Mutational analysis of a minibinder against a DUF3168 domain-containing protein

The binder covered a face of β-strands and adjoining loops on a DUF3168 domain-containing protein from Robiginitomaculaceae, a surface mixing aromatic, aliphatic and charged side chains. Every structure and outcome here was computed, and none came from an assay.

Target sequence: MSGSVNIAAQAEDLARAVHVVLRDNLDIQYALGGTNGEPPRLYDAAPEDPVYPYLTYGAMRSEDISADETPLSSHQITLHLWSRYTGRAEVLSLLSRVAAALDATSLSGVGPLSVRSSNPIYSDVLRAADGRTHHGLLRMSMTTQELEVNL

Starting design, a 65-residue minibinder: QETYAERLERSLDMSPEEKAEFRRRLRERLEERGLSWELFEQGEGSAPDYMDVFEEVEDEMRREQ

A model of the two together, with the target as the first chain:
């Protein structure tokens, strides 16, 4: 199959790595309700009437950026934080903790991908008209290469 | 006064002309899904469902580039 099939597999592996890193991060667990045997509130599709705060996974876009003989993929990942804490402190803390948790070393430790870089490229906090809901928007740029088995 | 929708558009790597087309598609797509453009624009309908549609349209337009 074409390179588009390989990119899809890397995107799946990276999405899983992102979830595993966030799920297993103690600061994220504490902040998003991952205690006492409950998983942290990390959703692809949020439940109706979710408990705040929570995180939803947004779009992921992946491209082949290979150069010379180095096979590389670039990914843009969007993450959303939803907070109803009084003021902006909770959502700002969540954005910072999520961005910090998604470092290249941590992500590389999960699946078959070597994550060469992982950087926030856009971050903002928006306030809903109700005056109580804060929406944190985080876009991350990541560069990956598949790990060579037994190297 | 910048609306919620306009604020979200800042996150898009698009020209002003592309953002105008984005808004047109997004409005249409929200209505197709039974969601309200007015609520979204004002931020009263802030919810993951709206962001799913937002990002779907974003992805479509990026694939056309």
């Amino acid at each position: 199959m074409s390179g588009s099939v390989n990119i899809a597999a890397q995107a799946e592996d990276l999405a899983r790595a992102v979830h595993v890193v966030l799920r297993d991060n103690l600061d994220i667990q504490y902040a998003l309700g991952g205690t006492n045997g409950e998983p942290p509130r990390l959703y692809d599709a949020a439940p109706e009437d979710p408990v705040y705060p929570y995180l939803t996974y947004g779009a992921m876009r992946s491209e082949d950026i290979s150069a010379d003989e180095t096979p590389l993929s670039s990914h843009q990942i969007t993450l959303h934080l939803w907070s109803r804490y009084t003021g902006r402190a909770e959502v700002l803390s969540l954005l910072s903790r999520v961005a910090a948790a998604l470092d290249a070393t941590s992500l590389s430790g999960v699946g078959p991908l070597s994550v060469r870089s992982s950087n926030p490229i856009y971050s903002d906090v928006l306030r809903a008209a109700d005056g109580r809901t804060h929406h944190g928007l985080l876009r991350m740029s990541m560069t990956t290469q598949e790990l060579e088995v037994n190297l | 006064q910048e609306t919620y929708a306009e604020r979200l558009e800042r996150s898009l790597d698009m020209s002003p002309e592309e953002k105008a087309e984005f808004r047109r598609r997004l409005r249409e797509r929200l209505e197709e899904r039974g969601l309200s453009w007015e609520l979204f624009e004002q931020g009263e309908g802030s919810a993951p469902d709206y962001m799913d549609v937002f990002e779907e349209v974003e992805d479509e337009m990026r694939r056309e580039q």

Each trial was compared with the baseline, the best design up to that point. Mutated residues belong to the binder, and the residues they contacted belong to the target. Mutations came in pairs, so their individual effects could only be inferred.

Trial 1 combined L8Q and S46A. L8, in helix 1, lay against target L126, while loop residue S46 grazed W82 and A128. Following these mutations, predicted binding was greatly reduced. No reliable pose emerged; a polar amide may have been a poor partner for L126. The starting design was retained.

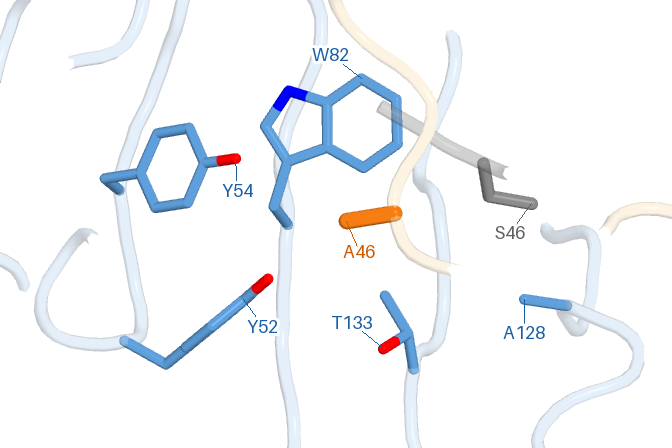
S46A near target Y54, W82 and A128, with the old side chain gray, the new one orange and target residues blue. Only one of the repeated predictions is pictured each time, with dashes for its possible hydrogen bonds; the description keeps to bonds found in a majority of the models.

Trial 2 paired S11G with S46I. S11, in helix 1, contacted target Y122 and hydrogen-bonded to R139; S46 lay at the edge of W82. Predicted binding was likely worse than that of the baseline. I46 packed against W82, but G11 kept only a backbone hydrogen bond to R139. Lost packing and glycine's low helix propensity may have outweighed the gain.

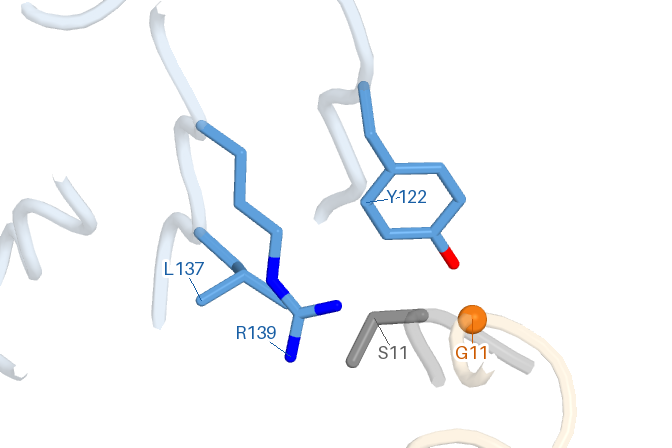
S11G with target Y122, L137 and R139.

Trial 3 introduced E55D and R62Y in helix 4. E55 lay across target G58, A59 and T78, hydrogen-bonding to H80 and the A59 backbone. R62 hydrogen-bonded to Q76 but sat near the like charges of R61 and R139. The net result was greatly improved predicted binding. D55 retained G58 and the H80 bond, while Y62 spread over A59, M60 and R61. Binder R10, S11 and D13 gained hydrogen bonds, although binder M51 lost contact with H80. Relief of charge repulsion plausibly contributed. Both mutations entered the baseline.

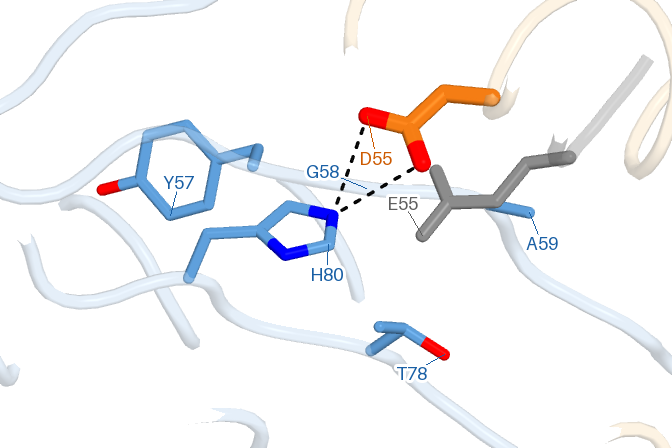
E55D with target G58, A59, T78 and H80.

Trial 4 tested P48E and Y62R. P48, early in helix 4, rested on target A46, and Y62 covered A59 through R61. The variant's computed affinity came out far behind. E48 hydrogen-bonded to target Y52 and Y54, but R62 again approached R139, and binder D13 lost its salt bridge and backbone bond to R61. Restored repulsion was a likely contributor.

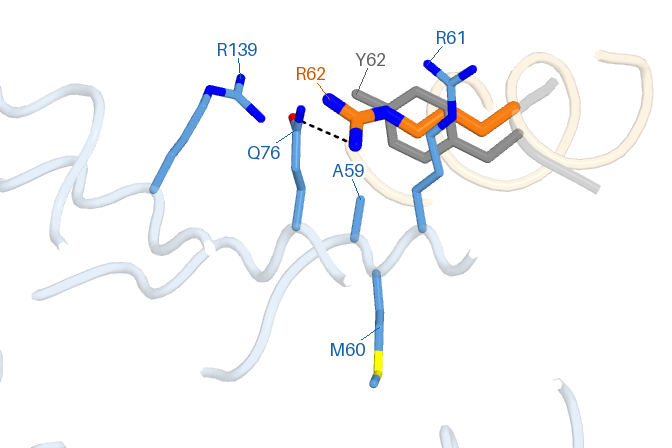
Y62R with target M60, R61, Q76 and R139.

Trial 5 combined R10Q and D59F. R10, in helix 1, hydrogen-bonded to target Y122; D59, in helix 4, touched target A59 and bonded to the M60 backbone. Modelled binding trailed that of the baseline. Q10 made no persistent contact, and F59 only brushed A59 and M60, suggesting that the ring offered little in exchange for the lost bonds.

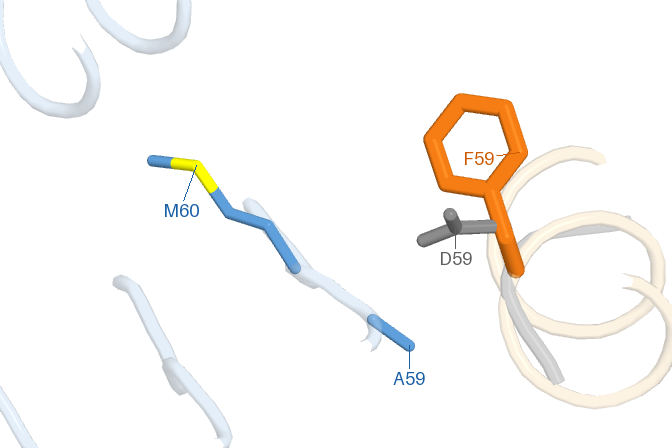
D59F with target A59 and M60.

Trial 6 paired R7M with S11Q. R7, in helix 1, formed a salt bridge with target D124, bonded to the V125 backbone and packed against L126. S11 touched Y122 and bonded to R139 through both backbone and side chain. The variant was flagged as probably much looser in prediction. M7 kept only L126, while Q11 reached L137 but lost the backbone bond. Binder R10 took up a salt bridge with D124, apparently without compensating.

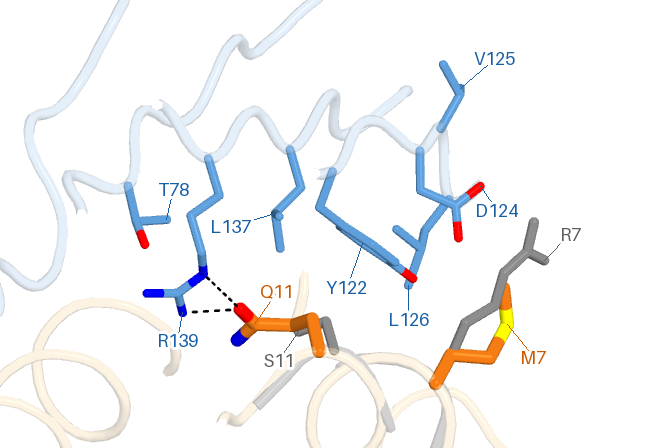
R7M and S11Q with target Y122, D124, L126 and R139.

Trial 7 introduced R7L and L12V. R7 spanned target D124 through L126, whereas loop residue L12 skimmed R139. After these mutations, predicted binding was reduced. V12 remained peripheral, L7 touched only L126, and binder R10 lost its bond to Y122. Hydrophobic packing seemed unable to replace the arginine's polar contacts.

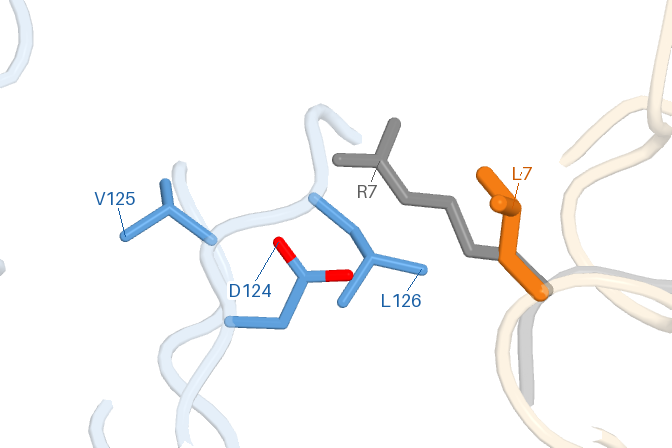
R7L with target D124, V125 and L126.

Trial 8 tested the loop mutations L12E and E44Y. L12 had marginal contact with target R139, and E44 lay against A129. Binding was predicted to be likely far worse than the baseline's. No dependable pose was obtained, and the modest original contacts did not explain so large a loss.

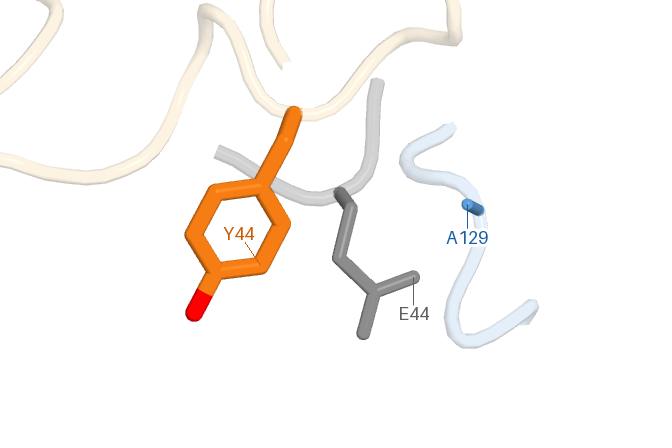
E44Y beside target A129, with the variant superimposed on the earlier design's pose.

Trial 9 combined E58K and Y62A in helix 4. E58 touched target A59 and formed a salt bridge with R139; Y62 lay over A59 through R61. The prediction came down to much poorer binding, with no well-defined pose. Lysine presumably turned attraction to R139 into repulsion, while alanine removed the ring's packing surface.

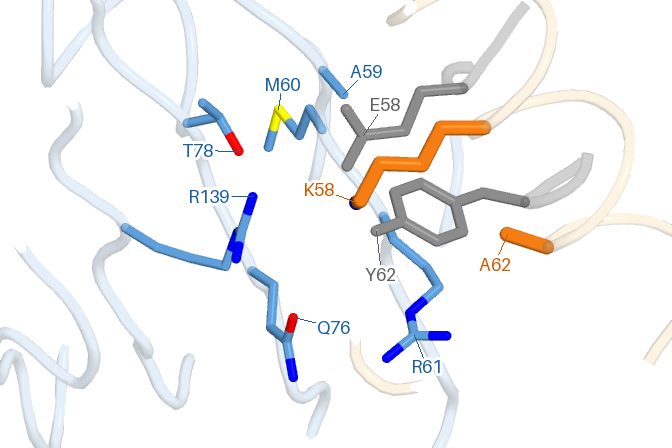
Y62A and E58K with target A59, M60, R61 and R139.

Trial 10 paired S11E with D52E. S11 sat against target Y122 and R139, and D52, in helix 4, lightly touched target D44 and A45. Computed affinity fell well behind the baseline. E52 gained packing on A45 and a bond to the A46 backbone. E11, however, lost the side-chain bond to R139 without forming a salt bridge, and binder R10 released Y122. The longer side chain may have fitted poorly despite its complementary charge.

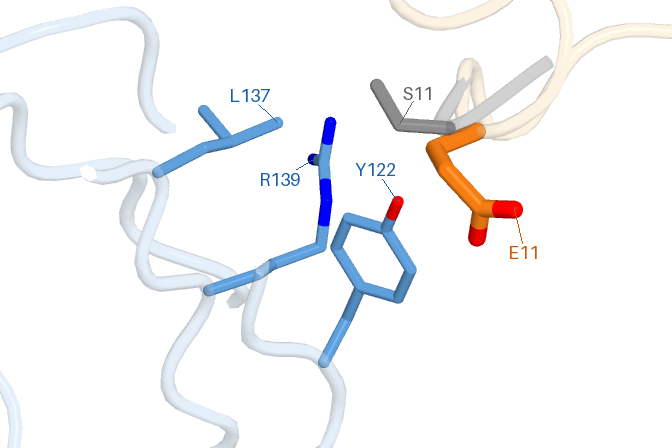
S11E with target Y122, L137 and R139.

Trial 11 introduced G43E and D59G. Loop residue G43 made a backbone-to-backbone hydrogen bond with target A129, and D59 bonded to the M60 backbone. Predicted binding fell short of the baseline's. E43 touched A129 without the hydrogen bond, and G59 scarcely reached A59. The loop may have needed glycine's flexibility, whereas helix 4 may have been destabilized by it.

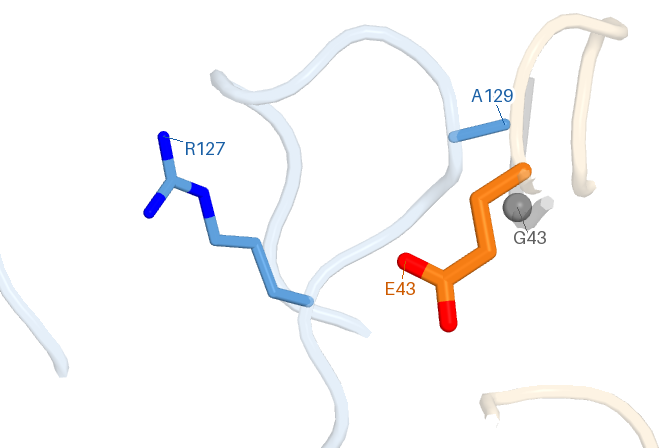
G43E with target R127 and A129.

Trial 12 tested M51R and E58N. M51, in helix 4, packed against target W82 and H135, and E58 paired with R139. The prediction flagged this variant as probably far looser, and no trustworthy pose was found. Placing a charge in the aromatic patch and removing the salt bridge could each have been responsible.

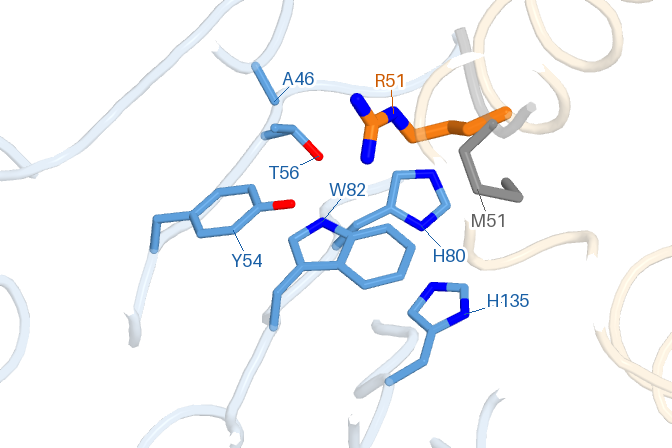
M51R with target Y54, H80, W82 and H135.

Trial 13 combined R7K and Y62V. R7 engaged target D124, V125 and L126, while Y62 covered A59 through R61. Following the mutations, modelled binding was sharply reduced. K7 retained only L126, and V62 only R61; binder R10 again bridged to D124. Positive charge alone appeared insufficient at position 7, perhaps because lysine lacks arginine's branched array of hydrogen-bond donors.

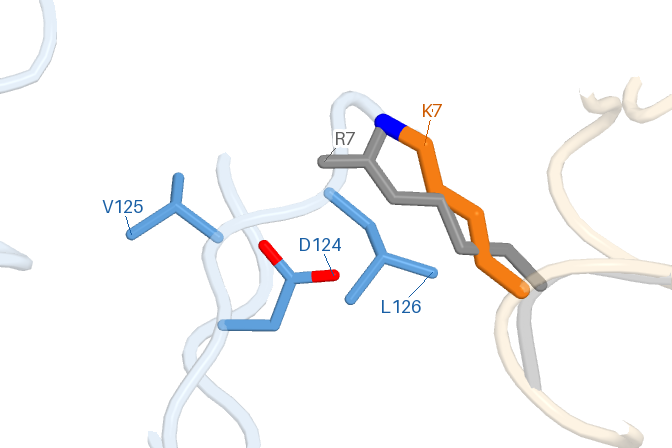
R7K with target D124, V125 and L126.

Trial 14 paired Y4F with P48E. Y4, in helix 1, packed against target L126 and hydrogen-bonded to H135; P48 rested on target A46. Binding was computed to be likely weaker than the baseline's. F4 kept L126 but lacked the hydroxyl needed for H135, and binder Q65 lost a bond to R61. E48 bonded to Y54 and touched W82, yet may have suited this aromatic edge less well than proline.

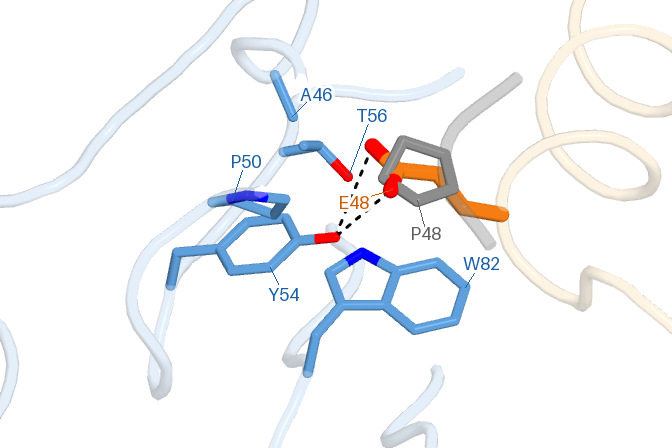
P48E with target A46, Y54 and W82.

Trial 15 introduced F22H in helix 2 and A47L in helix 4. Neither original residue contacted the target consistently. On balance, predicted binding improved. H22 stayed off the interface, whereas L47 reached W82 and A128. Binder Y4 added packing on H135 and binder D55 on A59, although binder D13 lost its backbone bond to R61. Added hydrophobic contact by L47 was the likelier cause. Both mutations were carried forward.

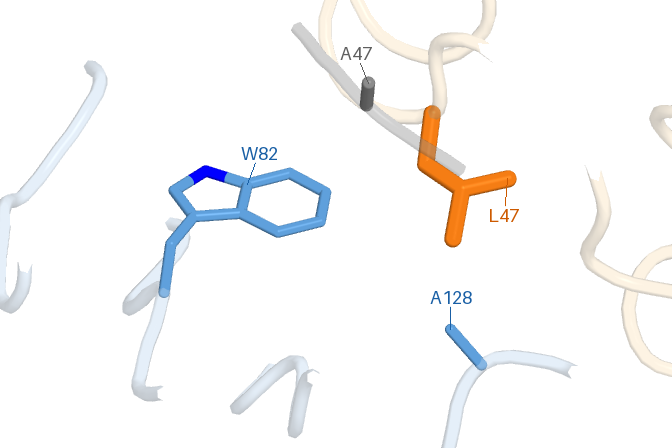
A47L with target W82 and A128.

Trial 16 tested D52T and D59S. D52 grazed target D44 and A45, and D59 touched A59 and bonded to the M60 backbone. Predicted affinity came out about even, and the baseline was kept. T52 had no lasting contact, and S59 only brushed A59 and M60. The M60 bond thus seemed dispensable, so the losses in trials 5 and 11 may have reflected the accompanying mutations or the particular replacements.

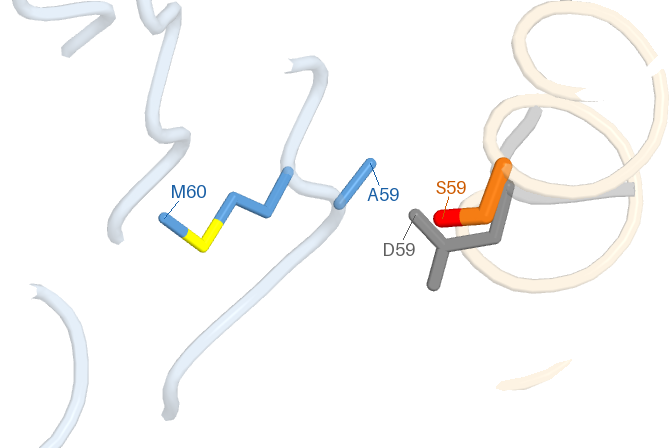
D59S with target A59 and M60.

The best design carried F22H, A47L, E55D and R62Y. It had a confidently modelled interface and was predicted to bind far better than the starting design.

Final sequence: QETYAERLERSLDMSPEEKAEHRRRLRERLEERGLSWELFEQGEGSLPDYMDVFDEVEDEMYREQ

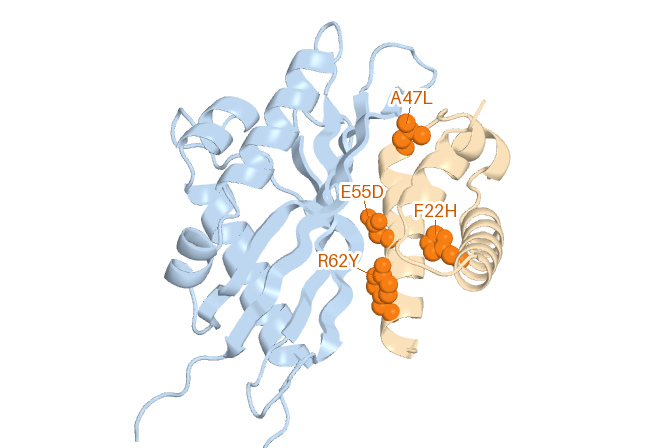
The final complex, with the target pale blue, the binder pale orange and side chains differing from the start shown as orange spheres.

The predictions favored an interface carried by helices 1 and 4. In helix 1, they favored tyrosine at position 4 for target H135, arginine at 7 for D124 and the V125 backbone, leucine at 8 for L126, arginine at 10 for Y122, and a small serine at 11 for R139. Loop glycine 43 supplied a backbone bond to A129. In helix 4, nonpolar L47, P48 and M51 covered the patch around target W82, D55 bonded to H80, E58 paired with R139, and Y62 lay against R61. Binder positions 52 and 59 tolerated small polar residues. With the caveat that no mutation was tested alone, the predictions argued against replacing binder R7, enlarging or removing the S11 side chain, shrinking Y62, putting charges on the W82 patch, or bringing positive side chains near target R61 and R139.